The site on the nitrogen assimilation regulatory protein from Fundidesulfovibrio posed a problem of mixed chemistry. A small nonpolar patch, built from isoleucine, leucine, tyrosine and proline, lay among loops and helices crowded with both acidic and basic side chains. A binder had to cover that patch while accommodating charges of either sign close by. The starting point was a 67-residue minibinder that presented two helices to the site.

Target sequence: MATAASNPPTVILADRNRHIRELLAREFAREGYAVKGCGLGREAALLAAAEGDILVVDGELPDMDAGRVVSEVRRVRPGLPVAVYAHEEDEARPCLGQPMVFYVPKRDDPAGLVKAVLEALRARPTGPAG

Starting binder sequence: QHNFDDFRERDFSRYARSEILKALLKILEKLRKEYKKADPPDQKPIRELMDDLYLLILEVAMAFRNQ

In silico complex, binder last:
């Protein structure tokens, strides 16, 4: 039987605001997730291409929008779930035609984002996809 | 002891959270509209204010949730 304990799922969290990243990272950590944060889209694309179980990306980063980040990641990891965390859906619209991309609205509590991440991770294929 | 104070604090927290958050969210919506109307050089300071406001919204929401 495989070991029951493994490394916690890792969230790549990209938001330009360090304080928002720190707050959200605490919320994810309370739920048992590991978090790797970054403030730039180029950093998000590199991190998510190399590691992580889900990318949570702000709709607009200082150097690129979420659509570009997603496009770069998809070249290497087409099955990686992506949650675009934005003030309204039209910030995420360029990405939403792609598989495993979800819009999560910025709301008055972070529980909605944490729930969306959990649901996205449960929906991904559990076996190796390639 | 302090059962009365505990009850009042919880009730005030729910009320204050709801009213404060509604007001802050209305301000955020107005900033978002200003952001979309602004020329690109003016967008950065508006976006920074939106980020600061959203951080405040999160802090208010979480401070009164109390675990």

Nothing here was measured, and all structures and effects on binding came from computational prediction. Each candidate was made from the working design, the best binder up to that point, and was compared with it. Mutations always refer to the binder.

## Candidate 1: R47A, D51G

With R47A and D51G, predicted binding deteriorated sharply relative to the working design. Both positions lay on the binder's second helix. Arg47 had formed salt bridges to an acidic cluster on the target, Asp58, Glu60 and Glu91, while Asp51 had paired with the target's Arg16. The variant could not be placed reliably on the target. Alanine and glycine supply neither charge, and glycine also tends to loosen a helix, but the paired change left the share of each unknown. The starting binder remained the working design.

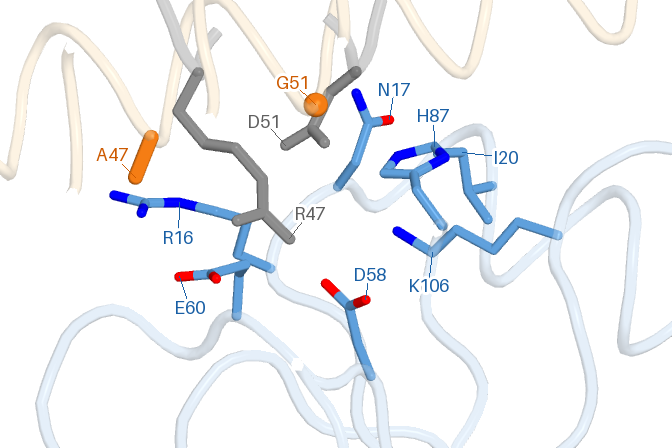
R47A and D51G near the target's Arg16, Asp58, Glu60 and Lys106, with old side chains in gray, new ones in orange and target residues in blue. Each close-up shows one of several predicted models, with close polar atoms joined by dashes; the discussion ignores those that don't recur across predictions.

## Candidate 2: L25K, L55H

L25K and L55H were predicted to stabilize the complex with the target. On the first helix, Leu25 had only grazed the target's Asp108, whereas lysine lay against it and formed a salt bridge. On the second, His55 kept the contacts that leucine had made with the target's His19 and Ile20. The binder's Glu59 also settled against the target's Leu23, and its Arg32 lost some packing with the target's Glu88. The new charge pair was a plausible source of the gain, though it was not tested alone. Both mutations were carried forward.

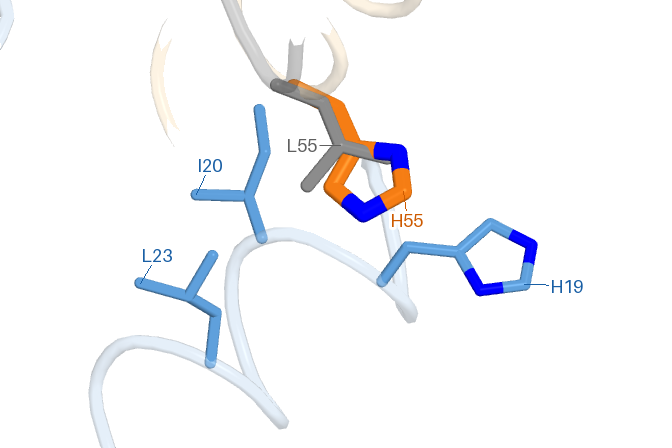
L55H beside the target's His19, Ile20 and Leu23.

## Candidate 3: Y54Q, L58K, E59D

Y54Q, L58K and E59D likely made a far looser binder than the working design. Tyr54, central on the second helix, had rested among the target's Ile20, Tyr85, His87, Lys106 and Arg107, with hydrogen bonds to Tyr85 and the Arg107 backbone. The binder's Leu58 and Glu59 had both touched the target's Leu23. No dependable binding arrangement emerged. Losing the aromatic ring and putting a charge beside the nonpolar patch could each have been costly. The candidate was dropped.

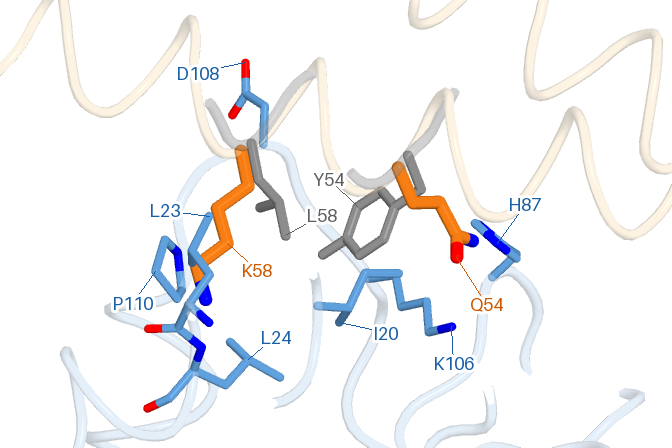
Y54Q and L58K, laid onto the earlier design's pose, with the target's Ile20, Leu23, His87, Lys106 and Pro110.

## Candidate 4: L28K, R65K

For the L28K and R65K variant, the computed result was a loss of binding relative to the working design. Leu28, on the first helix, had leaned on the target's His87, but lysine only skimmed His87 and Arg107. Near the end of the second helix, Lys65 kept arginine's salt bridge to the target's Glu27. The binder shifted on the site, breaking the salt bridges from its Lys25 to the target's Asp108 and from its Arg47 to the target's Asp58. Since position 65 kept its partners, position 28 seemed the likelier cause. Neither mutation was retained.

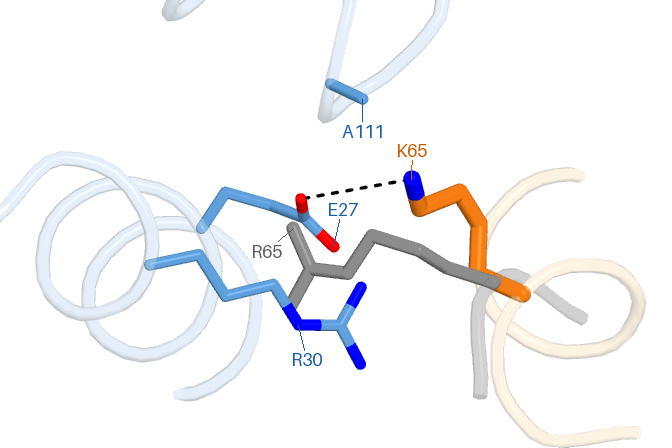
R65K near the target's Glu27, Arg30 and Ala111, with the old binder laid onto the new pose.

## Candidate 5: L28Y, R47Q, Y54Q

Following L28Y, R47Q and Y54Q, modelled binding was greatly reduced. The mutations put a bulky ring where leucine had met the target's His87, removed the positive charge facing its acidic cluster, and replaced the central aromatic side chain. The prediction found no convincing way to dock the variant. Y54Q had now appeared in two severe losses, which suggested a need for the ring, although other mutations accompanied it both times. The working design stood.

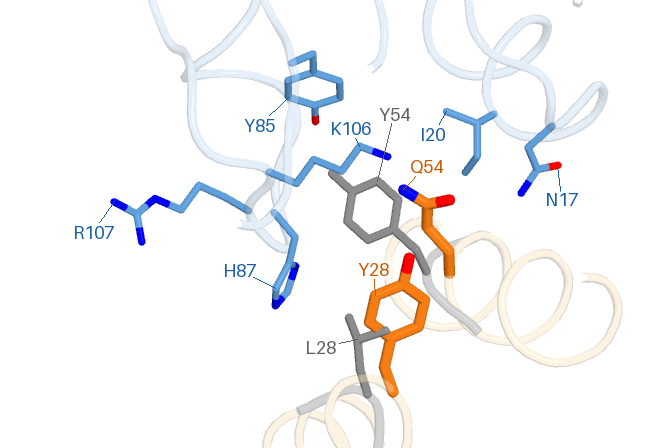
Y54Q and L28Y with the target's Ile20, Tyr85, His87, Lys106 and Arg107.

## Candidate 6: K25V, R32Q, E59Q

The K25V, R32Q and E59Q variant was expected to show weaker binding than the working design. Val25 still touched the target's Asp108 but could not pair with its charge. Further along the first helix, Arg32 had contacted the target's His87 and formed a salt bridge with Glu88; glutamine merely rested against Glu88. Gln59 kept only a faint contact with the target's Leu23. The loss was consistent with these acidic loop residues preferring positive partners, and the candidate was set aside.

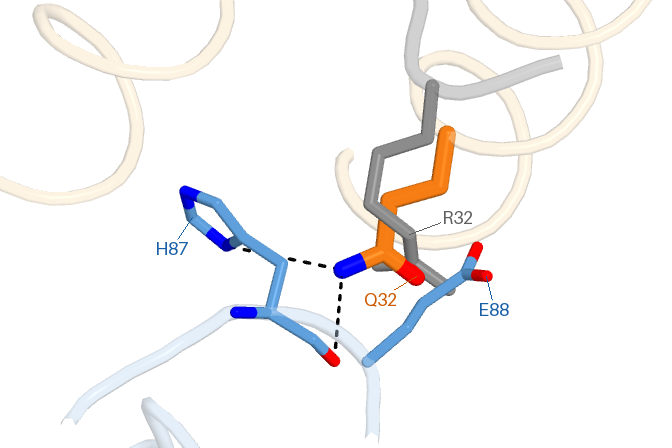
R32Q next to the target's His87 and Glu88.

## Candidate 7: L28E, R47K

For L28E with R47K, binding deteriorated in the prediction. Glu28 gave up leucine's contact with the target's His87 and only brushed Lys106. Lys47 kept salt bridges to the target's Glu60 and Glu91 but lost Asp58, perhaps because an amine spans fewer partners than arginine's broad guanidinium group. Charges of both signs at position 28 had now accompanied losses, hinting that His87 favored a nonpolar neighbor. Neither mutation was kept.

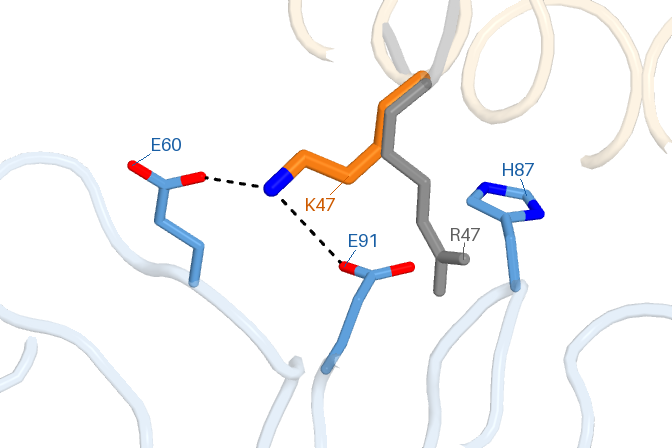
R47K with the target's Glu60, His87 and Glu91, the old binder laid onto the new pose.

## Candidate 8: E48D, D51V

E48D and D51V strongly destabilized the modelled complex. On the second helix, Glu48 and Asp51 had both formed salt bridges with the target's Arg16, and Asp51 had also touched Asn17. The variant had no well-defined position on the target. Aspartate shortened the reach of one acid, and valine replaced the other with a branched hydrocarbon in polar surroundings. Together with the first candidate, this pointed to Asp51 as important without isolating it. The working design was unchanged.

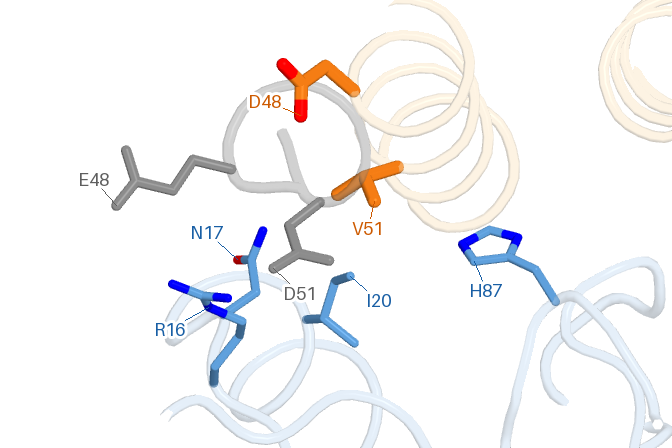
D51V and E48D near the target's Arg16, Asn17, Ile20 and His87.

## Candidate 9: R32K, K44E

R32K and K44E likely made a much tighter binder than the working design. Lys32 traded arginine's salt bridge with the target's Glu88 for a hydrogen bond to the His87 backbone, and lay against both residues. Early in the second helix, Lys44 had hovered at the edge of the target's Arg16, a like charge; glutamate formed a salt bridge there. The binder's Asp51 also gained contact with the target's Ile20, while its Arg47 lost the salt bridge to the target's Glu60 but moved clear of Lys106. Closer fit and less repulsion may both have helped. Both mutations entered the working design.

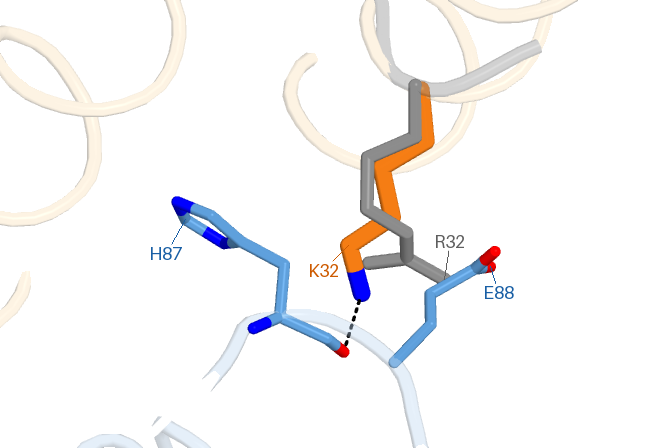
R32K beside the target's His87 and Glu88.

## Candidate 10: P40G, Y54F, L58A

For the P40G, Y54F and L58A variant, the predicted result was a gain in binding over the working design. Position 40, in the connecting loop, had no lasting target contact before or after. Phe54 lost tyrosine's hydrogen bonds but kept all its packing partners and added the target's Asp108, suggesting that the ring mattered more than the hydroxyl. Ala58 only grazed the target's Leu23, Asp108 and Pro110, where leucine had sat firmly on the first two.

Nearby, the binder's His55 reached the target's Leu23, its Glu59 paired with the target's Arg26, and its Ala61 met the target's Asp109. The helix may have seated more closely, but no single mutation could be credited. All three were carried forward.

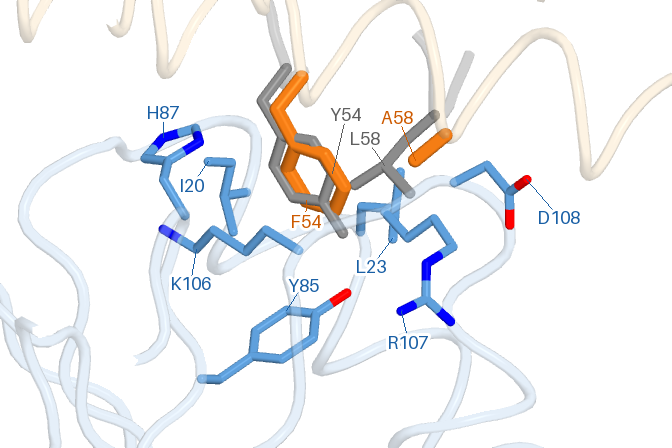
Y54F and L58A among the target's Ile20, Leu23, Tyr85, His87 and Asp108.

## Candidate 11: D11K, P41E, Q43K

Following D11K, P41E and Q43K, computed binding was essentially unaltered. Position 11 on the first helix and positions 41 and 43 at the start of the second made no persistent target contact in either form, which probably explained their tolerance of new charges. Elsewhere, the binder's Tyr35 gained a hydrogen bond to the target's Glu60, while its Lys36 and Arg47 lost some packing. The mutations were not adopted.

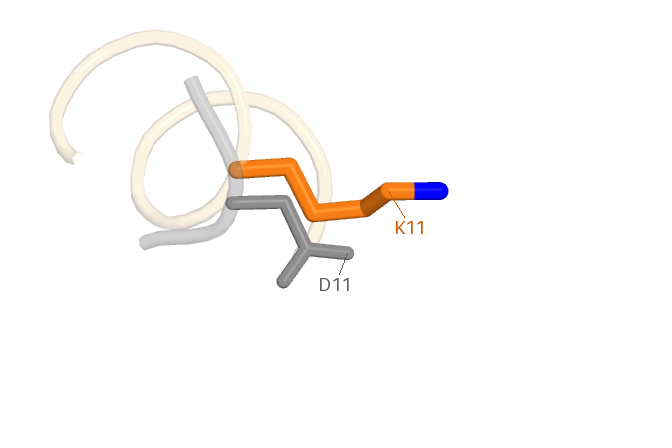
D11K, with no target residue close enough to be drawn.

## Candidate 12: Y15A, A58L, M62V

The Y15A, A58L and M62V variant was expected to bind on par with the working design. Position 15, on the first helix, stayed out of the interface. Leu58 made fuller contact with the target's Leu23 and Pro110, but the shorter Val62 kept only Pro110, losing methionine's reach to Leu23 and Glu27. The binder's Phe54 and Ala61 also lost the target's Asp108, and its His55 lost Leu23. Gains and losses apparently balanced, and the working design stayed.

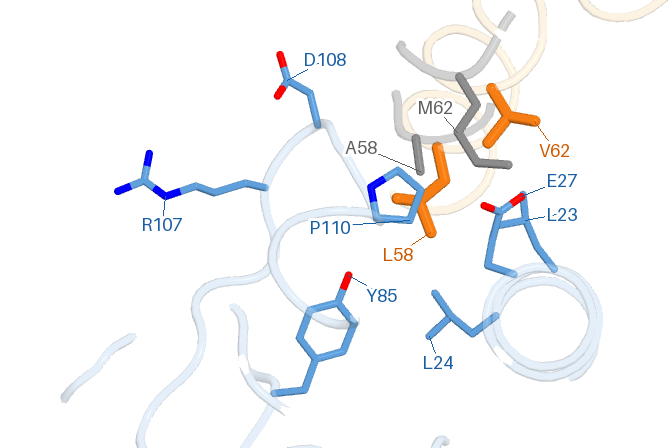
A58L and M62V near the target's Leu23, Glu27, Asp108 and Pro110.

## Candidate 13: A58L, M62V

With A58L and M62V alone, predicted binding persisted about unchanged. The same exchange recurred, with Leu58 covering the target's Leu23 as Val62 withdrew from it. Comparison with the previous candidate indicated that Y15A had made little difference. The nonpolar patch seemed to accept bulk from either of these neighboring helical turns. The pair was not carried forward.

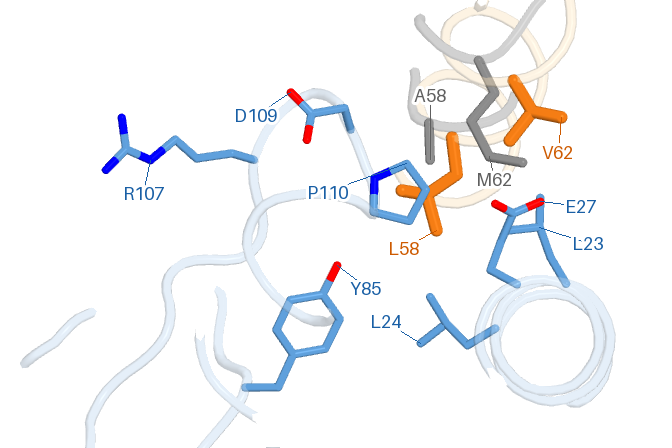
A58L and M62V with the target's Leu23, Glu27, Asp109 and Pro110.

## Candidate 14: L28I, E44Q

L28I and E44Q left the modelled complex about as stable as before. Ile28 touched the target's His87 more lightly than leucine had, but remained nonpolar. Gln44 replaced the salt bridge to the target's Arg16 with a hydrogen bond. Neither snug contact at position 28 nor a negative charge at 44 therefore appeared essential. The working design was kept.

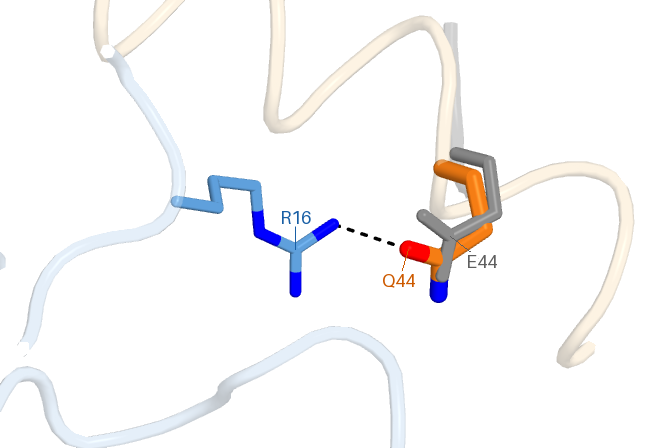
E44Q beside the target's Arg16.

## Candidate 15: Y35N, E44F

Y35N and E44F likely made a looser binder than the working design. Tyr35, on the first helix, had lightly touched the target's Glu60, and asparagine made no sustained contact. Phe44 lay against the target's Arg16 in place of the salt bridge, while the binder's Arg47 regained its salt bridge to Glu60. These contacts did not clearly explain the loss, which could have come from either mutation. Both were discarded.

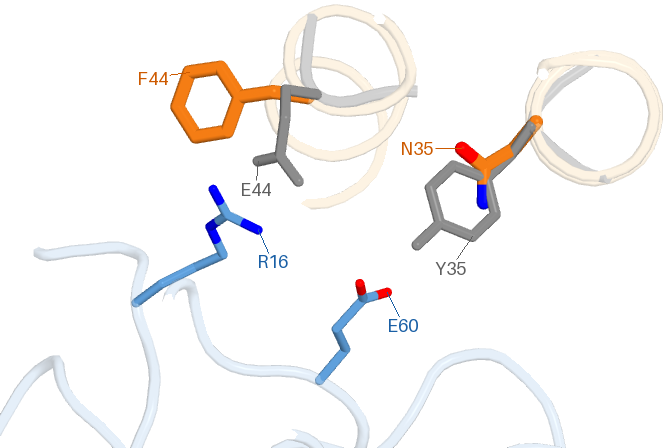
E44F and Y35N with the target's Arg16 and Glu60.

## Candidate 16: E44G, E59A

For the E44G and E59A variant, the computed result was near parity with the working design. Gly44 lost contact with the target's Arg16. Ala59 gave up the salt bridge to the target's Arg26 and most of its contact with Leu23, while the binder's His55 gained the target's Ile20. Both salt bridges thus seemed dispensable, perhaps because exposed charge pairs compete with water. This suggested that candidate 9 owed more to Lys32, or to removing Lys44, than to the new acid. Neither mutation was adopted.

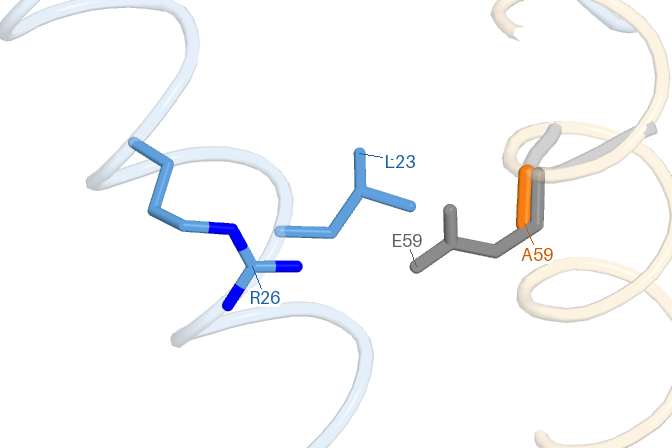
E59A near the target's Leu23 and Arg26.

## The final design

Candidate 10 was the best overall, carrying L25K, R32K, P40G, K44E, Y54F, L55H and L58A. It was predicted to bind far better than the starting binder, with a confidently modelled interface.

Final binder sequence: QHNFDDFRERDFSRYARSEILKALKKILEKLKKEYKKADGPDQEPIRELMDDLFHLIAEVAMAFRNQ

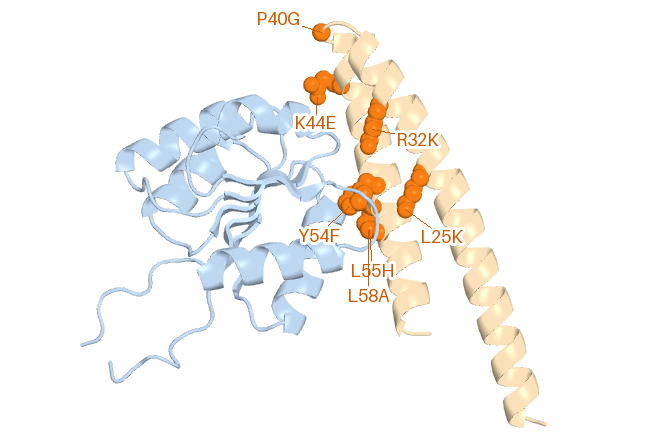
The whole final complex, with the target in pale blue, the binder in pale orange and side chains that differ from the start as orange spheres.

## What this target wanted from a binder

The predictions favored an aromatic ring at binder position 54, set among the target's Ile20, Tyr85, His87 and Lys106, with no need for a hydroxyl. They favored Arg47 facing the target's Asp58 and Glu91, and Asp51, which in the final complex paired with the target's Lys106 and hydrogen-bonded to His87. On the first helix, they favored lysine at 25 for the target's Asp108, lysine at 32 for its His87 and Glu88, and leucine or isoleucine at 28. Over the target's Leu23 and Pro110, binder positions 58 and 62 did equally well as alanine with methionine or leucine with valine.

The changes to avoid, all seen only in combinations, were replacing Arg47 or Asp51, putting glutamine at 54, placing a charge at 28 or lysine at 58, neutralizing 25 and 32 together, and pairing Asn35 with Phe44. The acids at 44 and 59 appeared optional, and changes tried at 11, 15, 41 and 43, away from the interface, had little predicted effect.